Engineer: The target is an HPF/RaiA family ribosome-associated protein from Silanimonas.

Target sequence: MRIDLLHRHHPRHADLHDAVLRRALRLLGRVADRIEGLAVSVADLNGPKGGIDRQCQVGAKLRDGRMLHVRARSSEIGKAIDAALHKLSRRIVCDQQRRHSLRRHARSPADRAMATR

Starting minibinder sequence: HFPFAQDDGDEEYTEYTAEDLNHPKLQAIMARMFKELEKRVHGRNPFEVFTEVFEEFEEEFMREAGLSENGASKIFFLVYFYWLDLYRRRQ

Predicted complex (target, then binder):
């Protein structure tokens, strides 16, 4: 799993790269064999509410050729990174479980992570 | 059927493939963007150069390809991985 840190509208920090790397290894370790590459983008947003003004976006290129995208916001950049990586991990794990279920037999697509409609 | 023109706003998870870039308007913008990247990337950090150049084309992605701000954010990563594959092959 290759990890690229992409800074958009944000000062570069050497500590941030290492922090992102450590968090990715911890939170994605279970699914690292599914991931060819990871791109992490951090931004400081001037949100209309203030306070919650750090955003982390993560793009993951899977070895099967699909790309996943997740995002999270927080008042602290470390929490935004953790939340985004956790969402990505959960999605990949959920996708694996759906494939196991489909392999055994057709299942009802019962309101999996339902988007509002 | 251009998936990035359909912007629900709140979708946390999106799946894409390289086929999602086969839209003519996207391909036209990407061709110009990649030519600019080729000029700037020599001897520099490719991740910084890509971000720099993408931000110059971001409004064009939104205007000409009909992308929302969320769509442009999602396409950033897909275009990045596509370009990176091409860039590494030339090295």
């Amino acid at each position: 799993m290759r990890i690229d840190l992409l800074h958009r509208h944000h000062p570069r920090h050497a500590d941030l790269h290492d922090a992102v790397l450590r968090r990715a290894l911890r939170l994605l370790g279970r699914v690292a064999d599914r991931i060819e590459g990871l791109a992490v983008s951090v931004a400081d947003l001037n949100g209309p509410k203030g306070g919650i003004d750090r955003q982390c976006q993560v793009g993951a290129k899977l070895r099967d050729g699909r790309m996943l995208h997740v995002r999270a916001r927080s008042s602290e950049i470390g929490k935004a990174i953790d939340a985004a990586l956790h969402k990505l991990s959960r999605r990949i794990v959920c996708d694996q479980q759906r494939r196991h279920s489909l392999r055994r037999h057709a299942r009802s697509p019962a309101d999996r992570a339902m988007a509002t409609r | 059927h251009f998936p990035f023109a359909q912007d629900d706003g709140d979708e946390e998870y999106t799946e894409y493939t390289a086929e999602d870039l086969n839209h003519p308007k996207l391909q036209a913008i990407m061709a110009r963007m990649f030519k600019e990247l080729e000029k700037r990337v020599h001897g520099r950090n490719p991740f910084e150069v890509f971000t720099e150049v993408f931000e110059e084309f971001e409004e064009e992605f939104m205007r000409e390809a009909g992308l929302s701000e969320n769509g442009a954010s999602k396409i950033f990563f897909l275009v990045y991985f596509y370009w990176l594959d091409l860039y590494r092959r030339r090295q």

Analyst: All structures and binding effects discussed here are inferred by computation, not observed in experiments.

Engineer: What does changing the binder's Tyr16 to Val do?

Analyst: Predicted affinity is about the same, so the starting design stays. Either residue in this strand hydrogen-bonds backbone to backbone with target Met67 and rests against it, suggesting the ring is dispensable.

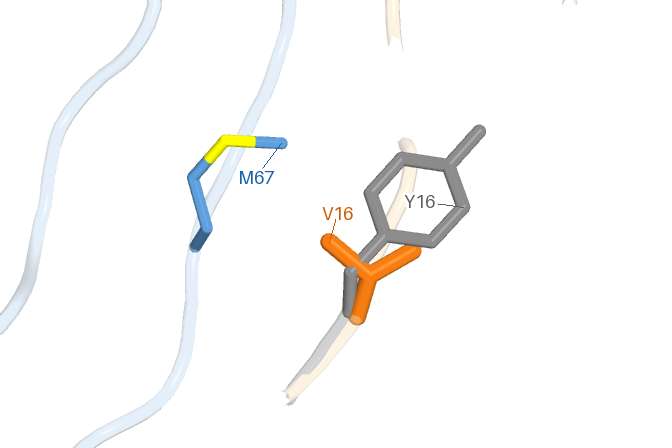
Tyr16 to Val beside target Met67, with the old side chain gray, the new one orange and target residues blue. These views use one predicted model apiece and draw its polar contacts as dashes; the description keeps to bonds found in a majority of the models.

Engineer: And Tyr13 to Val?

Analyst: It outperforms the start in silico and becomes the best design so far. Tyrosine in this loop touches target Val70 and Arg91. Valine keeps both, adds target Leu68 and Lys87, and hydrogen-bonds to Arg91 through its backbone. The compact side chain probably lets the loop settle closer.

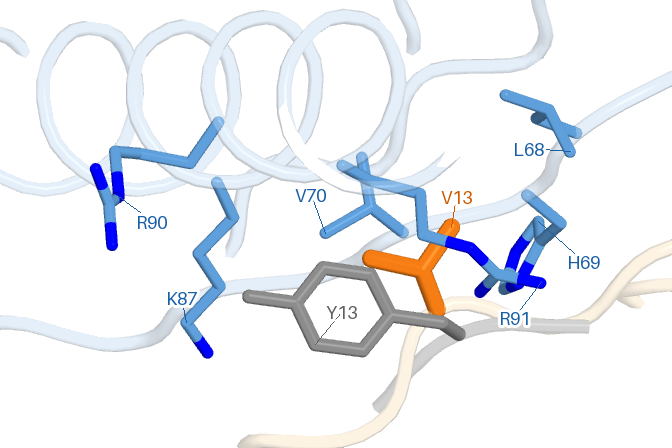
Tyr13 to Val among target Leu68, Val70, Lys87 and Arg91.

Engineer: What about Asp8 to Gly, with Val13 back to Tyr?

Analyst: That is expected to reduce affinity, so neither is kept. Binder position 8 has no stable contact either way. Tyr13 gives up target Val70, Lys87 and the hydrogen bond to Arg91, while binder Glu15 loses its salt bridge to that arginine. The previous mutant points to the tyrosine as the likely cause.

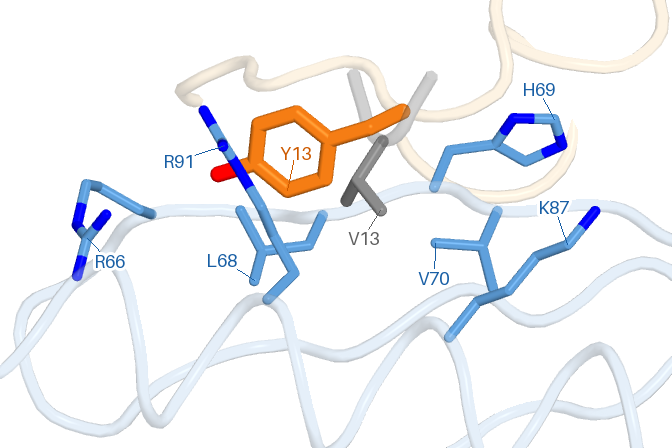
Val13 to Tyr near target Leu68, Val70, Lys87 and Arg91.

Engineer: How do Val13 to Arg, Glu15 to Asp, Phe77 to Arg and Tyr80 to His fare together?

Analyst: The mutant underperforms badly in silico and is dropped. It cannot be placed reliably on the target, so its contacts are unknown. In the third helix, binder Phe77 normally covers the target's sheet around Ala39 and Gly59, and binder Tyr80 hydrogen-bonds to target Asp4. Burying a charge at 77 could be costly, but no substitution is isolated.

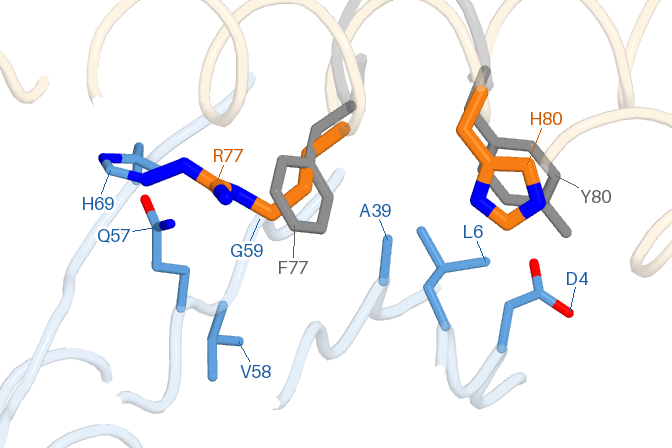
Phe77 to Arg and Tyr80 to His, with target Asp4, Ala39, Gly59 and His69.

Engineer: Glu58 to Tyr with Tyr80 to Lys?

Analyst: Predicted affinity falls sharply, and both are discarded. In the second helix, Tyr58 replaces a salt bridge to target Arg8 with a hydrogen bond and packing. Lys80 leaves target Asp4 and Ala39 for Leu6, forming no salt bridge with the aspartate despite its charge. Either change could be responsible.

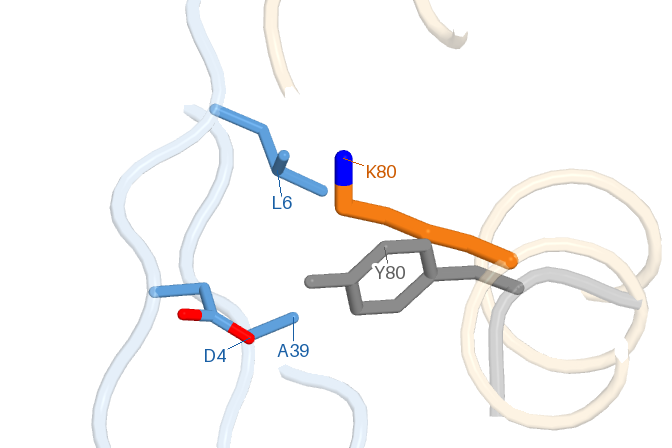
Tyr80 to Lys near target Asp4, Leu6 and Ala39.

Engineer: What of Glu15 to Lys, Phe54 to Tyr, Glu58 to Gln and Phe81 to Leu?

Analyst: This set is expected to reduce affinity greatly and is left behind. Lys15 pairs with target Asp95 but faces Arg66 and Arg91, the target charges that glutamate attracts. Binder positions 54 and 58 disengage from target Arg8, and Leu81 misses target Gly37, Leu38 and Ala39, which the ring reaches. Repulsion and lost coverage may both contribute.

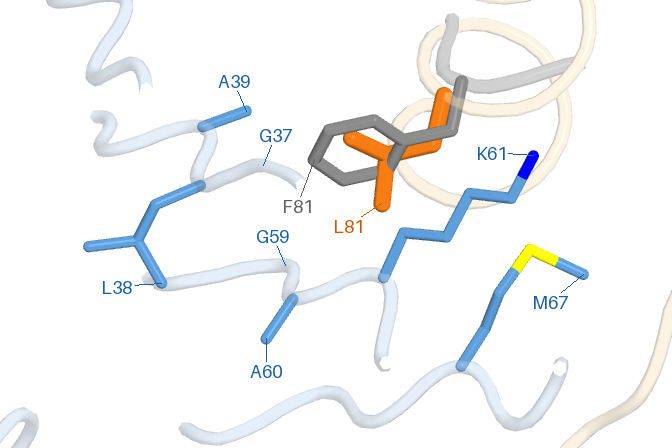
Phe81 to Leu with target Gly37, Leu38, Ala39, Gly59, Lys61 and Met67.

Engineer: Suppose Val13 to Tyr comes with Thr14 to Tyr.

Analyst: The pair underperforms in silico, so Val13 and Thr14 stay. Position 14 keeps its backbone hydrogen bond to target His69. Tyr13 again loses target Lys87 and the hydrogen bond to Arg91, the likelier explanation.

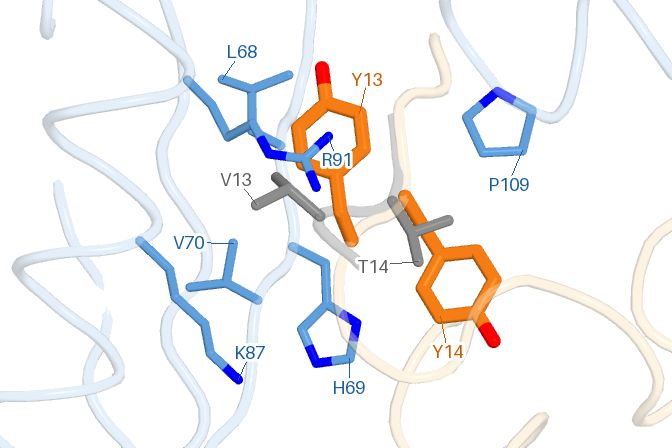
Val13 to Tyr and Thr14 to Tyr beside target Leu68, His69, Val70, Lys87 and Arg91.

Engineer: And Thr14 to Ile with Ser73 to Asn?

Analyst: Modelled affinity is essentially unchanged, and neither is adopted. Ile14 preserves the backbone pairing with target His69. Where serine only grazes target Arg8 and Gln57, Asn73 hydrogen-bonds to the first and leans on the second, without evident benefit.

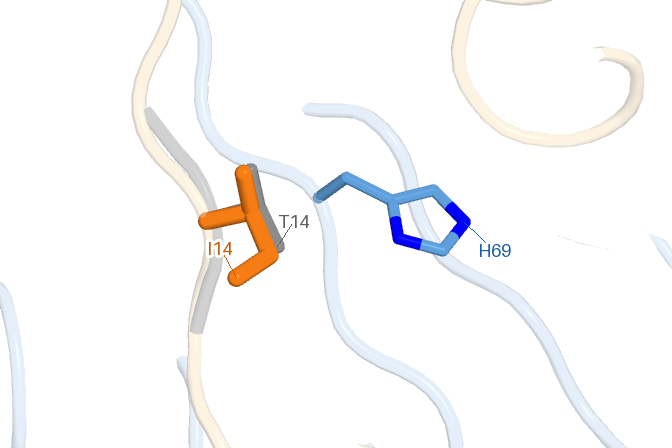
Thr14 to Ile next to target His69.

Engineer: What does Phe54 to Asp do alone?

Analyst: It is expected to reduce affinity, so Phe54 remains. The ring only brushes target Arg8, whereas aspartate forms a salt bridge with it, so the contacts don't explain the loss. Perhaps phenylalanine supports the binder's own fold.

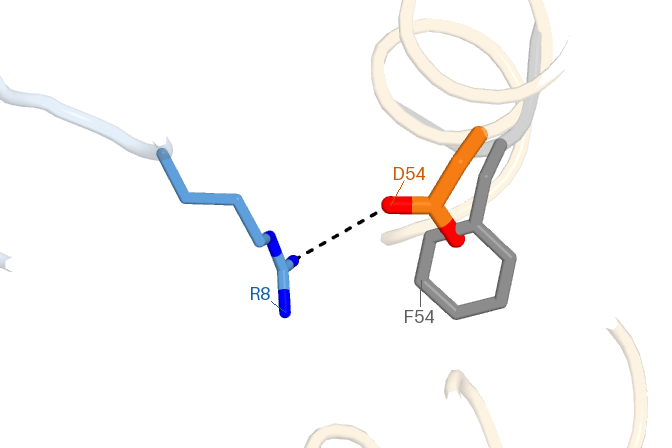
Phe54 to Asp beside target Arg8.

Engineer: How about Glu48 to Lys and Leu78 to Val?

Analyst: Together they are expected to enhance affinity, and they join Val13 in the best design so far. The contacts offer no clear reason. Neither residue at 48 engages the target steadily, and Val78 touches target Met67 as leucine does. Binder Tyr16 and Phe81 even lose contact with target His69 and Ala39, respectively.

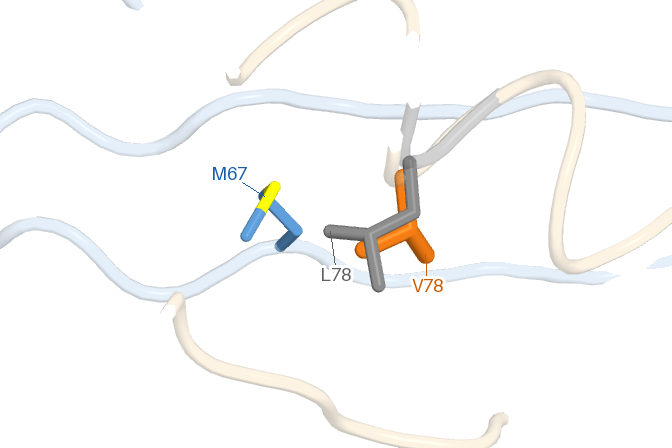
Leu78 to Val against target Met67.

Engineer: Then Lys48 back to Glu, with Thr51 to Ala, Ala65 to Leu and Lys74 to Arg?

Analyst: This mutant outperforms the best design so far in silico, and all four carry forward. Glu48 now forms a salt bridge with target Arg12, and binder Phe81 regains target Ala39. Ala51 and Arg74 keep their predecessors' contacts with target Leu6 and His69, respectively, while position 65 has no steady partner. The salt bridge may help, but the credit cannot be divided.

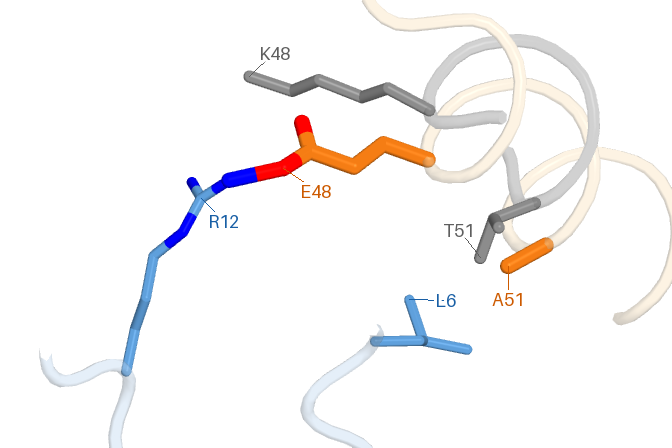
Thr51 to Ala and Lys48 to Glu with target Leu6 and Arg12.

Engineer: What happens with Thr14 to Val, Tyr16 to Ile, Arg74 to Leu and Phe77 to Tyr?

Analyst: Computed affinity drops steeply, so none is retained. The strand's backbone bonds survive, and Leu74 still meets target His69. Tyr77 adds target Leu6, Met67 and a hydrogen bond to Ser41, but binder Phe47 loses target Leu5, Leu6 and Ala39. The added hydroxyl may shift how the helices sit, though the other substitutions could matter too.

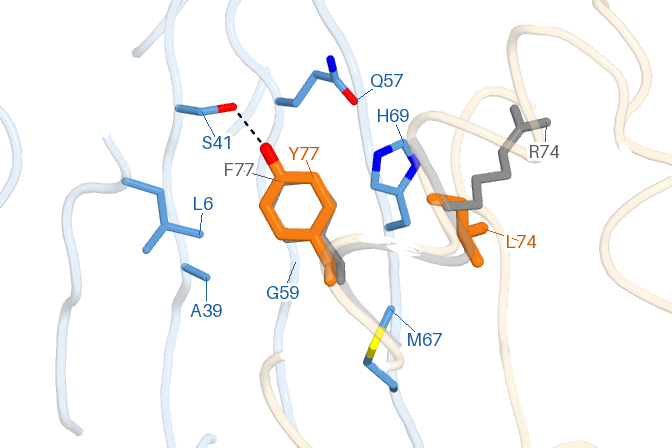
Phe77 to Tyr and Arg74 to Leu near target Leu6, Ala39, Ser41 and His69.

Engineer: Glu12 to Gln with Ala18 to Phe?

Analyst: It performs about equally in silico, and the design stays as it is. Gln12 leaves target Lys87 and only skims His69. Phe18 lies against target Lys61 and Met67, where alanine hardly reaches the methionine. Binder Asp10 and Glu11 gain salt bridges to target Arg73 and Lys87, while binder Val13 loses that lysine. These loop changes may offset one another.

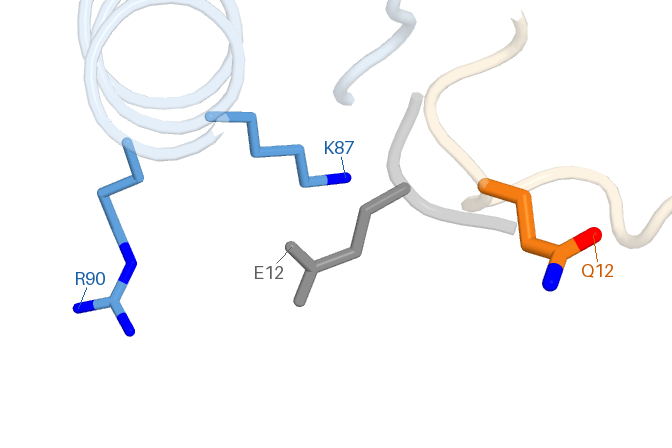
Glu12 to Gln near target Lys87 and Arg90.

Engineer: And Glu15 to Tyr, Glu48 to Tyr, Phe77 to Pro and Phe81 to Ser?

Analyst: A large reduction in affinity is expected, and the mutant is set aside. The tyrosines forfeit salt bridges to target Arg66, Arg91 and Arg12, although Tyr15 hydrogen-bonds to target Asp95. Of the broad target patch under the phenylalanines, Pro77 retains only Gly59 and Ser81 only Met67. Proline may also distort the helix.

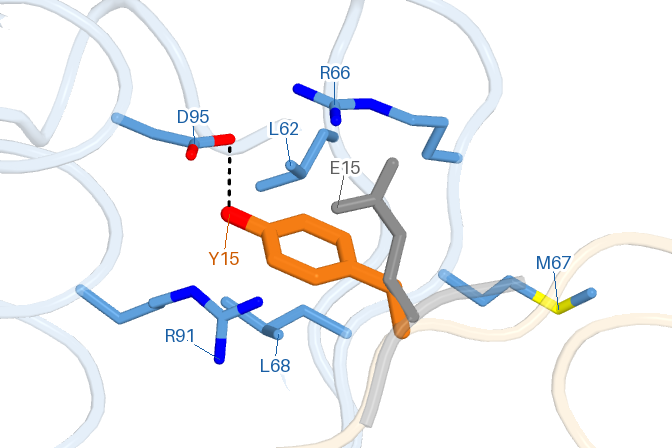
Glu15 to Tyr among target Arg66, Leu68, Arg91 and Asp95.

Engineer: What about Glu12 to Asp with Thr14 to His?

Analyst: Predicted affinity holds about level, so neither is taken up. Asp12 trades target Lys87 for a faint contact with His69. His14 keeps the backbone bond to target His69, consistent with its side chain mattering little.

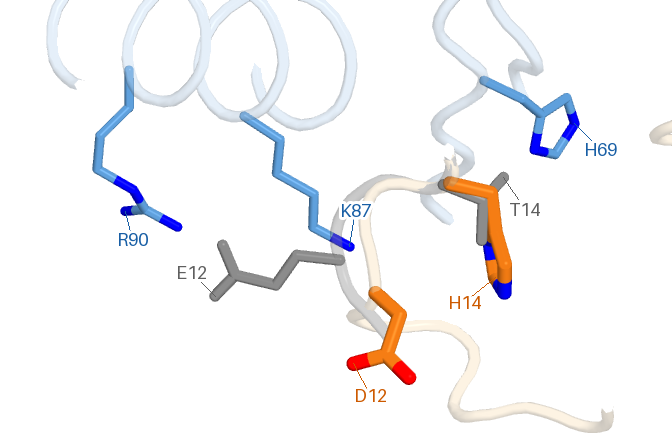
Thr14 to His and Glu12 to Asp with target His69, Lys87 and Arg90.

Engineer: How do Tyr16 to Ala, Glu58 to Tyr, Arg74 to Asp and Phe81 to Ile do?

Analyst: They underperform in silico and are not kept. Ala16 preserves the backbone pairing, Tyr58 loses a marginal contact with target Arg8, and Asp74 gains a hydrogen bond to target His69 and a salt bridge to Arg71. However, Ile81 loses target Gly37, Leu38 and Ala39, and binder Phe47 loses target Asp4 and Ala39. Lost packing plausibly outweighs the polar gains.

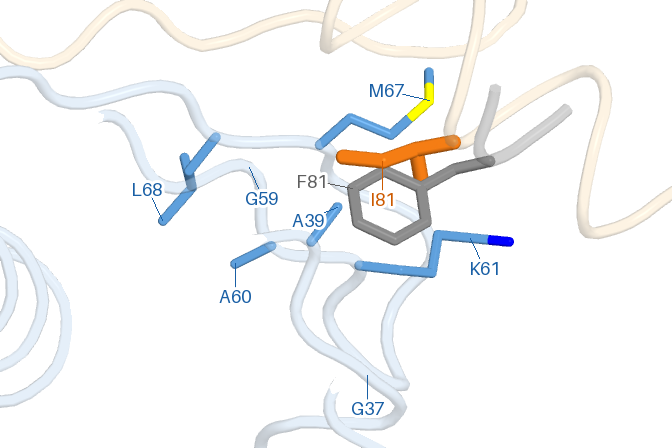
Phe81 to Ile with target Gly37, Ala39, Gly59, Lys61 and Met67.

Engineer: Which design is best overall?

Analyst: The one carrying Tyr13 to Val, Thr51 to Ala, Ala65 to Leu, Lys74 to Arg and Leu78 to Val. It far outperforms the start in silico, with a confidently predicted interface.

Its sequence: HFPFAQDDGDEEVTEYTAEDLNHPKLQAIMARMFKELEKRVHGRNPFEVFAEVFEEFEEEFMRELGLSENGASRIFFVVYFYWLDLYRRRQ

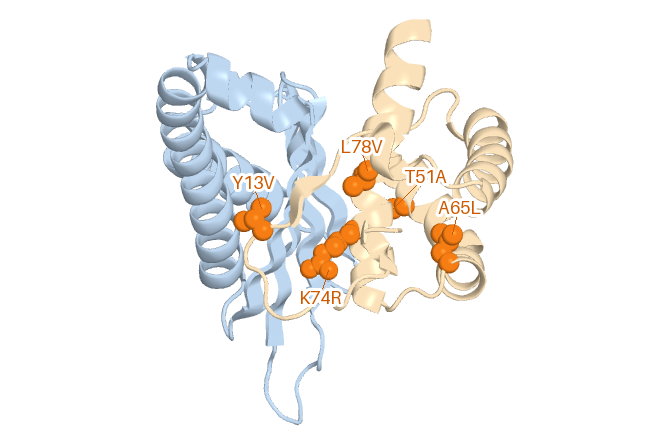
The final complex, with the target pale blue, the binder pale orange and side chains that differ from the start as orange spheres.

Engineer: So what does this target want from a binder?

Analyst: The predictions favor a short strand whose positions 14 and 16 pair with the backbone of target His69 and Met67, with some freedom in their side chains. Alongside, they favor compact valine at binder position 13, the only gain traced to a single substitution, and glutamate at 15 facing target Arg66 and Arg91.

On the helices, they favor aromatic rings covering the target's sheet: binder Phe47 over target Leu6, binder Phe77 and Phe81 over the small target residues Ala39 and Gly59, and binder Tyr80 bonded to target Asp4. The best design also pairs its Glu48 with target Arg12.

In the binder, the predictions argue against tyrosine at 13 and aspartate at 54. Mutants replacing Glu15, Phe77, Tyr80 or Phe81 all underperform too, though always with other substitutions present. An added salt bridge or hydrogen bond does not by itself promise higher predicted affinity.